The target is a VOC domain-containing protein.

Target sequence: MSFSENRRIALVTLVVDNYDRAKAFYCDVLGFECLSDKPLDDGKRWVVVKPQGAEGGALLLAEADGEQQRLAIGNQTGGRVGFFLHTDDFARDYETMIARGVHFLEEPRHEVYGSVAVFADPYGNRWDLLQPRG

Starting minibinder sequence: DELERRLRRALEESTDADLEIIERYLDRARGMDLSEQVRALARTYRSIDDEESKRRFARFQSAHVMLVILGGREGREAIRRIFERVAGRKLRRR

All structures and effects on binding described here are computed, not measured.

## Step 1

The binder receives Lys54Arg, Ala58Ile and Leu70Asn. Lys54 forms a salt bridge with target Glu95, Ala58 grazes target Ile98, and Leu70 rests on target Pro122. The variant is far inferior to the starting design by the score and cannot be placed reliably on the target. Losing a nonpolar partner for the proline may contribute, but the mutations cannot be separated.

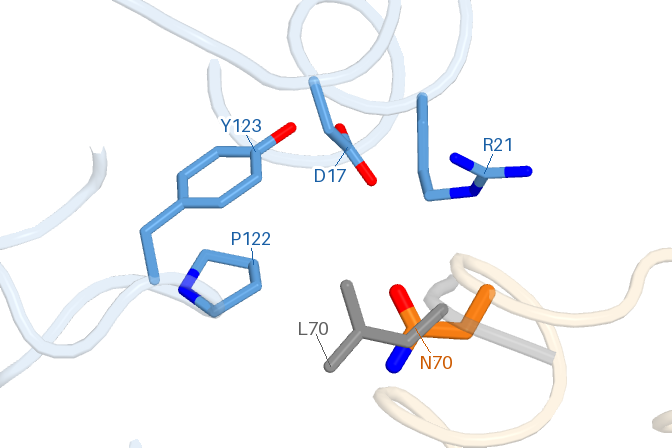
Leu70Asn near target Arg21, Pro122 and Tyr123, with the old side chain in gray, the new one in orange and target residues in blue. In every panel, a dashed line is a polar contact in that particular model; the text follows the consensus of the predictions, so the two can differ.

## Step 2

Val65Phe replaces a binder residue in light contact with target Val29, Arg100 and Gly101. The mutation is predicted to be very harmful, and no dependable complex emerges. A rigid aromatic ring is probably hard to accommodate here.

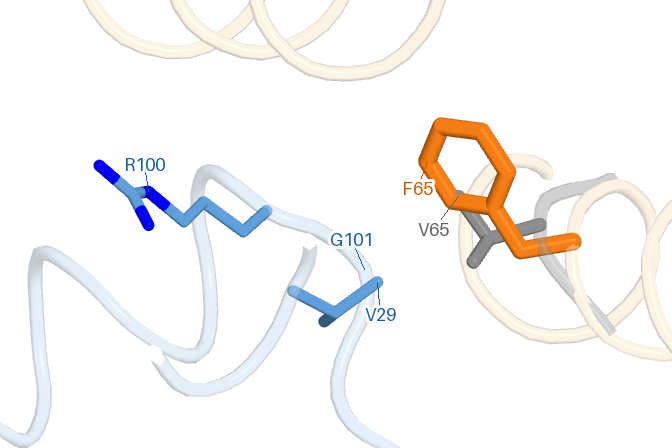
Val65Phe with target Val29, Arg100 and Gly101.

## Step 3

Leu34Gln, Lys54Arg and Met66Trp are combined. Leu34 lies against target Ala24, Lys54 pairs with target Glu95, and Met66 contacts target Phe25 and Pro122. By the score, the result is far inferior, and its binding mode is uncertain. A polar group at 34 or excess bulk at 66 could be responsible, as could Lys54Arg, which also appears in step 1.

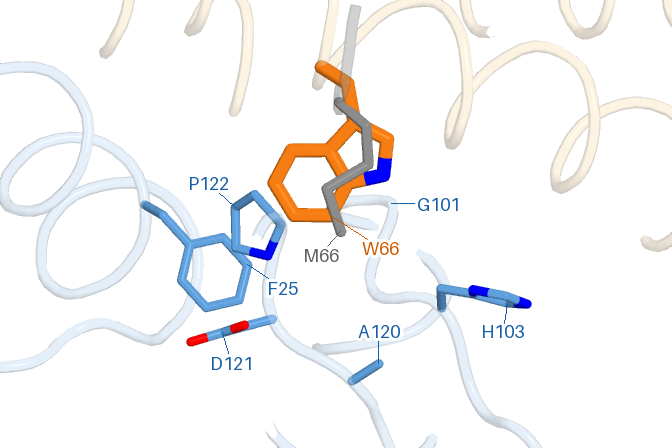
Met66Trp with target Phe25, His103 and Pro122.

## Step 4

Ile69Val shortens a binder side chain that touches target Arg21, Phe25 and Pro122. The change is predicted to be harmless but brings no clear gain, so the starting design is retained. Valine keeps only the Phe25 contact, suggesting that a smaller nonpolar group is sufficient.

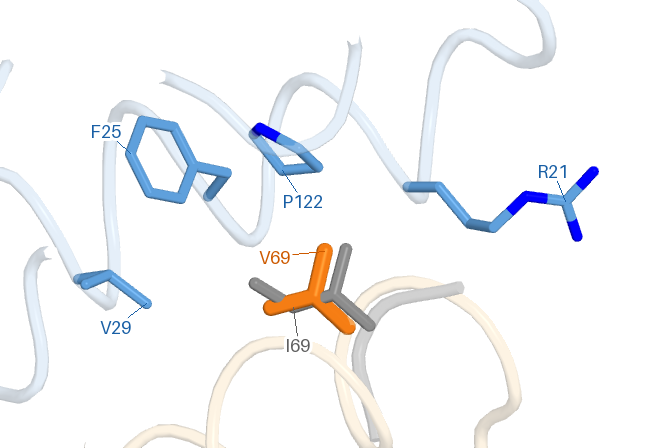
Ile69Val with target Arg21, Phe25 and Pro122.

## Step 5

Gln61Ala removes a binder side chain that hydrogen-bonds to the backbone of target Ala99 and lies against target Gly101. The variant is far superior by the score and becomes the best design so far. Ala61 only brushes Gly101, while binder Ser62 now packs against that glycine. The shorter side chain may let the helix settle against the target loop, which would outweigh the lost hydrogen bond.

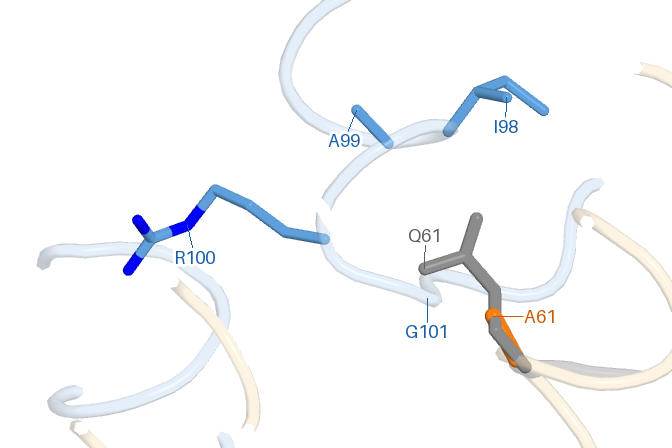
Gln61Ala with target Ala99, Arg100 and Gly101.

## Step 6

Arg6Thr, Ser35Tyr and Ala61Gln are introduced together. Arg6 contacts target His103, Ser35 contacts target Asp28, and Ala61 sits at the edge of target Gly101. The set is predicted to be strongly harmful and yields no reliable model of the complex. Restoring Gln61 probably gives up the gain of step 5, and the other mutations may add to the loss.

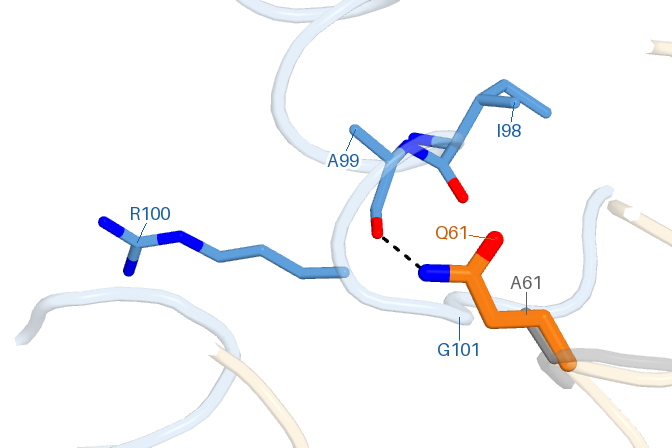
Ala61Gln with target Ala99, Arg100 and Gly101.

## Step 7

Arg39Lys is paired with Val65Trp. Arg39 has no persistent partner on the target, and Val65 skims target Val29, Arg100 and Gly101. The pair is inferior by the score. Trp65 hydrogen-bonds to the Arg100 backbone and packs against Gly101. Elsewhere, contacts are traded: binder Arg46 gains a salt bridge with target Glu95, for example, while binder Tyr45 loses Glu95 and binder Arg6 loses target His103. The large ring may fit only by shifting the binder.

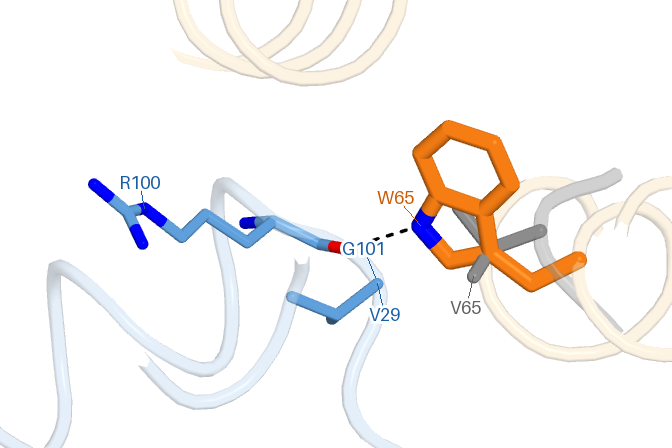
Val65Trp with target Val29, Arg100 and Gly101.

## Step 8

Tyr45Arg replaces a binder tyrosine that hydrogen-bonds to target Glu95 and packs against Glu95, Ile98 and Ala99. The mutation is predicted to be very harmful. Arg45 forms a salt bridge with Glu95 and still reaches Ile98 and Ala99, while binder Ser62 loses target Gly101. A flat ring may cover this helical surface better than a flexible charged chain, although the contacts alone do not explain so large a drop.

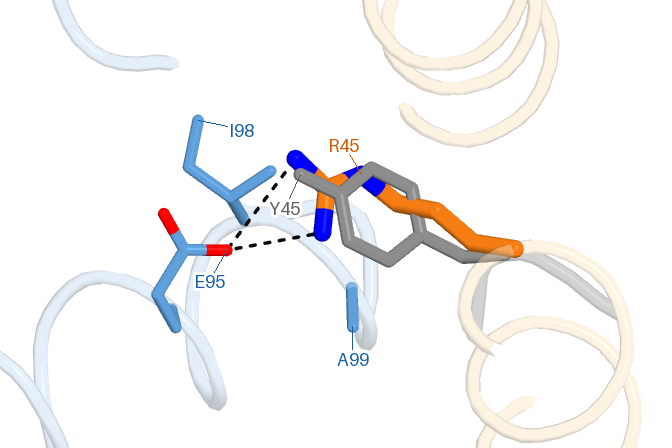
Tyr45Arg with target Glu95, Ile98 and Ala99.

## Step 9

The binder receives Leu34Phe and Leu70Met. Leu34 contacts target Ala24 and Asp28, and Leu70 contacts target Pro122. The combination is predicted to be helpful and is carried forward along with Ala61. Phe34 additionally reaches target Val29, and Met70 extends to target Arg21 and Tyr123, though a backbone hydrogen bond between binder Ala42 and target Ala99 disappears. Broader nonpolar coverage is the likely benefit, but neither mutation can be credited alone.

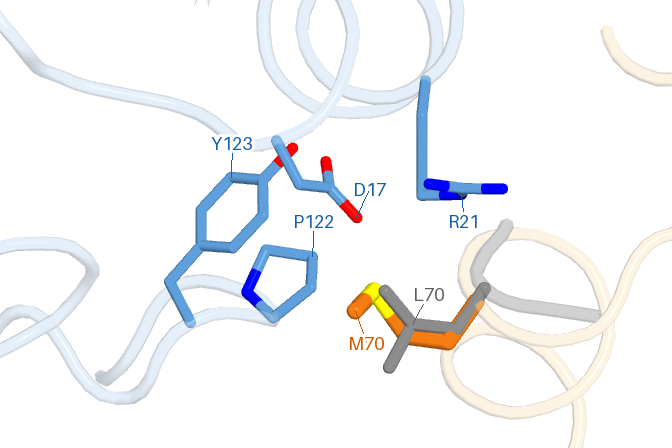
Leu70Met with target Arg21, Pro122 and Tyr123.

## Step 10

Phe34Tyr is combined with Ile69Lys. Phe34 covers target Ala24, Asp28 and Val29. Ile69 packs against target Arg21, Phe25 and Pro122, and its backbone hydrogen-bonds to Arg21. The variant is far inferior to the best design so far by the score, with no trustworthy placement on the target. Both mutations bring polar groups to largely nonpolar contacts, and lysine may also be repelled by Arg21.

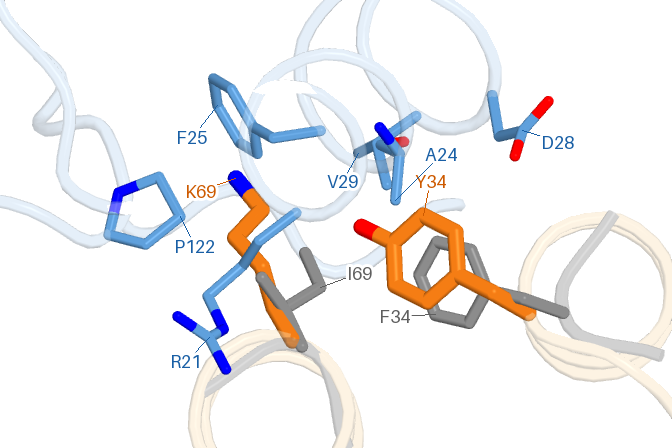
Ile69Lys and Phe34Tyr laid onto the earlier design's pose, with target Arg21, Ala24, Phe25 and Val29.

## Step 11

Ile69Gln alone alters the binder residue facing target Arg21, Phe25 and Pro122. It is predicted to be highly harmful. Gln69 keeps Phe25 and Pro122 and adds a hydrogen bond to the Arg21 backbone, but neither it nor binder Met70 now packs against Arg21. Since valine is tolerated here, the likely cost is burying a polar amide beside Phe25.

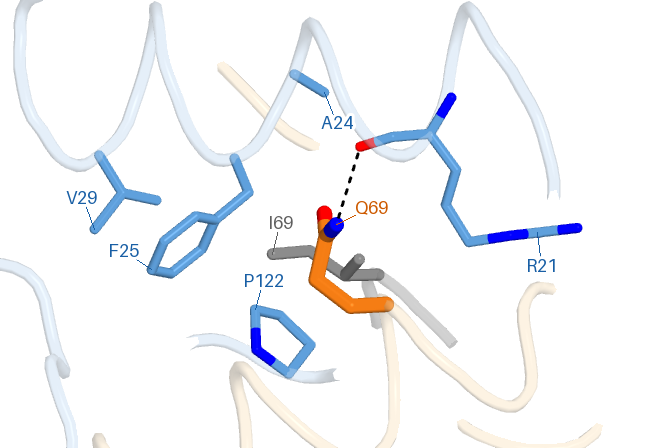
Ile69Gln with target Arg21, Phe25 and Pro122.

## Step 12

Val65Thr and Ile69Val are made together. Val65 lightly touches target Val29, Arg100 and Gly101, and Ile69 lies against target Arg21, Phe25 and Pro122. The variant is about level by the score and is not adopted. Thr65 hydrogen-bonds to the Arg100 backbone and packs against Val29 and Gly101. Val69 loses its packing with Arg21 and Phe25, and binder Ser62 loses target Gly101 and His103, so gains and losses may cancel.

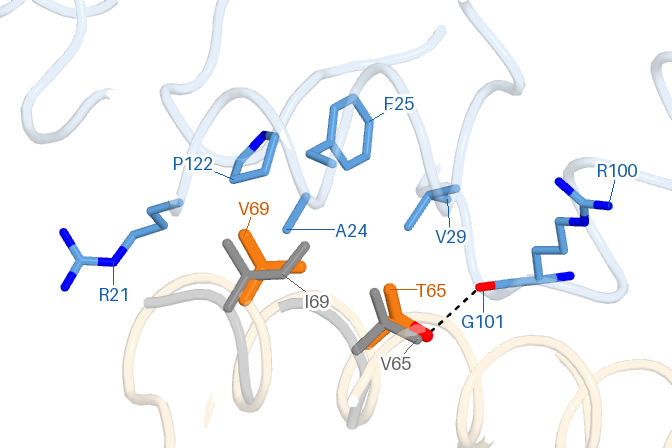
Ile69Val and Val65Thr with target Phe25, Arg100, Gly101 and Pro122.

## Step 13

Arg8Glu, Val65Thr and Met66Tyr are combined. Arg8 has no lasting contact with the target, Val65 grazes target Val29, Arg100 and Gly101, and Met66 now touches only target Pro122. By the score, this variant is superior, and it becomes the best design so far.

Tyr66 packs against target Phe25, Val102, His103, Asp121 and Pro122 and hydrogen-bonds to the backbones of target His103 and Ala120. Thr65 bonds to the Arg100 backbone, binder Leu41 gains contact with Arg100, and Glu8 stays clear of the target. Tyrosine seems suited to a site that offers both nonpolar surface and backbone polar groups, though its contribution is not isolated.

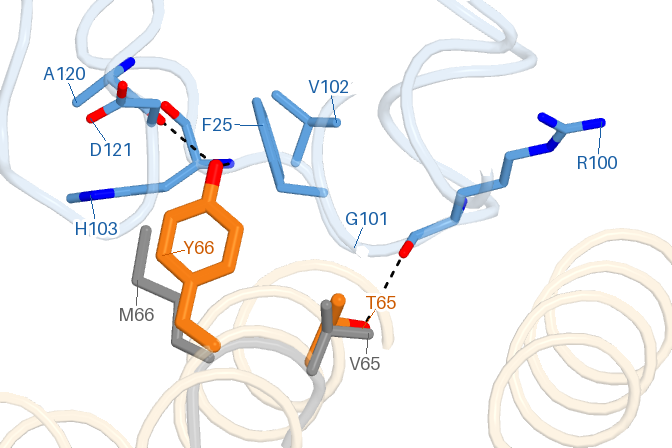
Met66Tyr and Val65Thr with target Phe25, Arg100, His103 and Ala120.

## Step 14

Val38Gln and Thr65Ser change binder residues around target Arg100. Val38 packs against it, while Thr65 bonds to its backbone and contacts target Gly101. The pair is predicted to be harmful. Gln38 trades packing for a hydrogen bond to the Arg100 backbone, Ser65 retains only faint contact, and binder Leu41 loses Arg100. The short, branched side chains probably fit this part of the target more snugly.

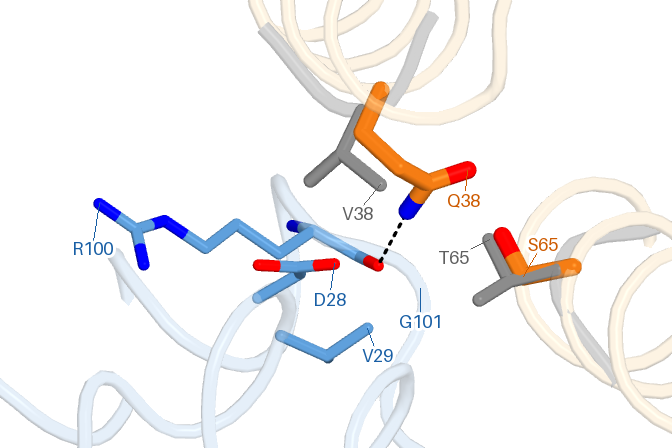
Val38Gln and Thr65Ser with target Arg100 and Gly101.

## Step 15

Ser62Thr accompanies Tyr66Phe. Ser62 contacts target His103, and Tyr66 spans the site between target Phe25, His103 and Pro122, bonding to the His103 and Ala120 backbones. The result is inferior by the score. Thr62 gains hydrogen bonds to the backbones of target Gly101 and Val102. Phe66 keeps most of the ring packing but loses Val102 and the tyrosine's hydrogen bonds. This suggests that the hydroxyl matters, although Thr62 may share responsibility.

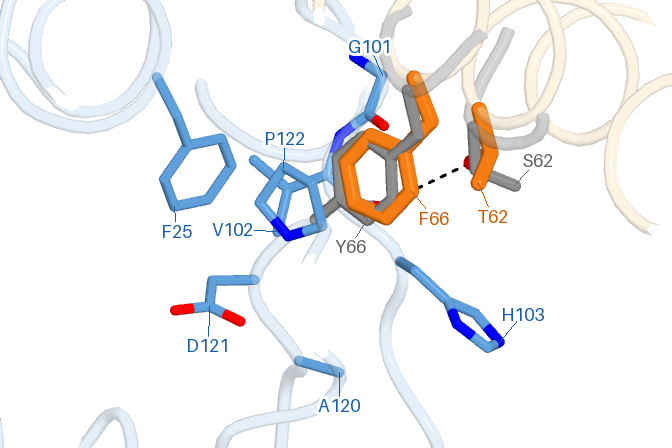
Tyr66Phe and Ser62Thr with target Phe25, Gly101, His103 and Ala120.

## Step 16

The binder receives Ser35Asn and Met70Arg. Ser35 just reaches target Asp28, and Met70 packs against target Arg21, Pro122 and Tyr123, with a backbone hydrogen bond to Arg21. The pair is predicted to be harmless, without a gain, and is not kept. Asn35 hydrogen-bonds to Asp28 and binder Arg46 pairs with target Glu95, whereas Arg70 makes only slight contact with Arg21. The new polar contacts may offset the lost packing.

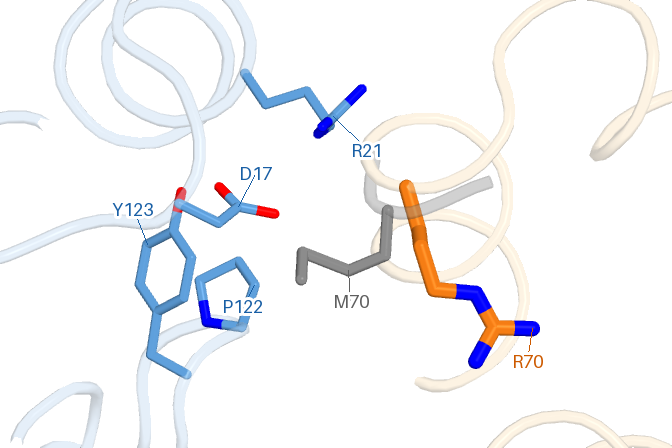
Met70Arg with target Arg21, Pro122 and Tyr123.

## Step 17

Leu41Tyr, Thr65Ser and Met70Asp are introduced together. Leu41 rests on target Arg100, Thr65 bonds to the Arg100 backbone, and Met70 covers target Arg21, Pro122 and Tyr123. The variant ranks as far inferior by the score. Tyr41 makes little contact, Ser65 bonds to the backbone of target Gly101 instead, and Asp70 gives up its packing and approaches target Asp17. Repulsion between the aspartates plausibly adds to the cost of looser packing.

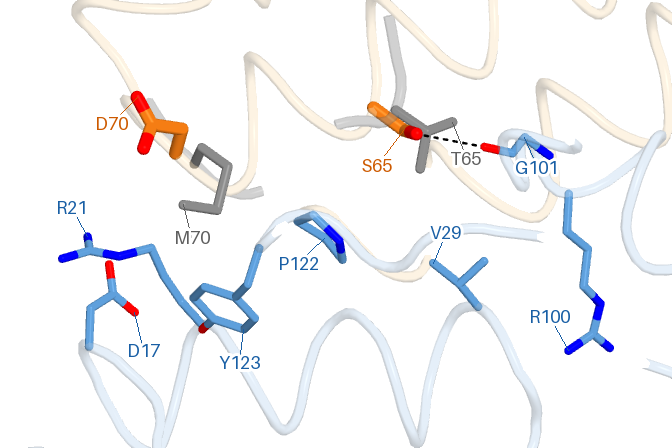
Met70Asp and Thr65Ser with target Asp17, Arg21, Arg100 and Gly101.

## Step 18

Leu41Ile alters a binder residue lying against target Arg100. The mutation is predicted to be neutral and is not carried forward. Ile41 keeps that contact, and binder Ser62 regains target Gly101. Either aliphatic side chain appears adequate beside the arginine.

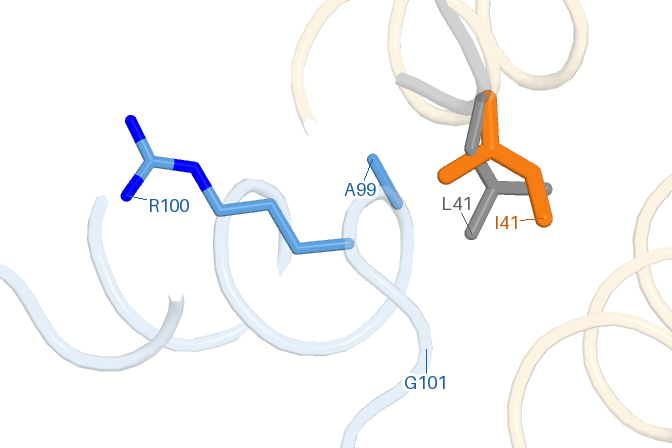
Leu41Ile with target Ala99, Arg100 and Gly101.

## Final design and target preferences

The best design overall comes from step 13 and carries Arg8Glu, Leu34Phe, Gln61Ala, Val65Thr, Met66Tyr and Leu70Met. It is far superior to the starting design by the score, and its interface is predicted with confidence.

Final sequence: DELERRLERALEESTDADLEIIERYLDRARGMDFSEQVRALARTYRSIDDEESKRRFARFASAHTYLVIMGGREGREAIRRIFERVAGRKLRRR

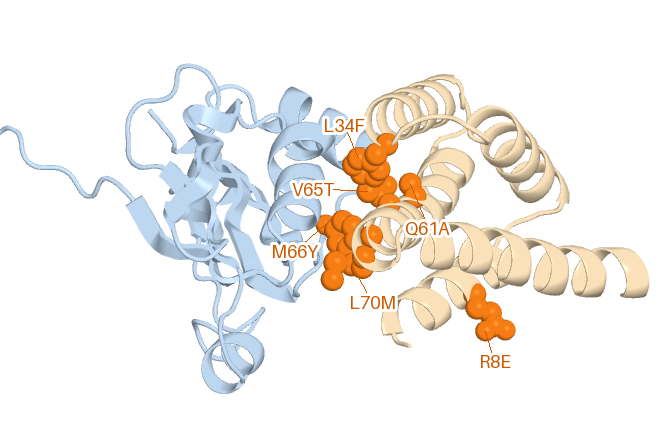
The final complex, with the target in pale blue, the binder in pale orange and side chains that differ from the start as orange spheres.

The predictions favor nonpolar coverage of the target surface around Phe25 and Pro122. Binder position 69 suits isoleucine or valine, and position 66 suits tyrosine, whose hydroxyl can reach the target backbone. Phe34, against target Ala24 and Val29, and Met70, against target Pro122 and Tyr123, are favored as a pair, though position 70 can also accept arginine alongside Asn35.

Near target Arg100 and Gly101, the predictions favor compact binder residues: alanine at 61, threonine or valine at 65, valine at 38, and leucine or isoleucine at 41. Binder Tyr45 is preferred against target Glu95, Ile98 and Ala99. The final model also retains the salt bridge from binder Lys54 to Glu95 and the contacts of binder Arg6 and Ser62 with target His103, although none of these positions is tested alone.

The clearest features to avoid are glutamine at 61 or 69, arginine at 45 and a large ring at 65. Lysine at 69, serine at 65 and aspartate at 70 are disfavored only as parts of combinations. An added hydrogen bond or salt bridge does not by itself improve predicted binding, particularly when it costs close packing.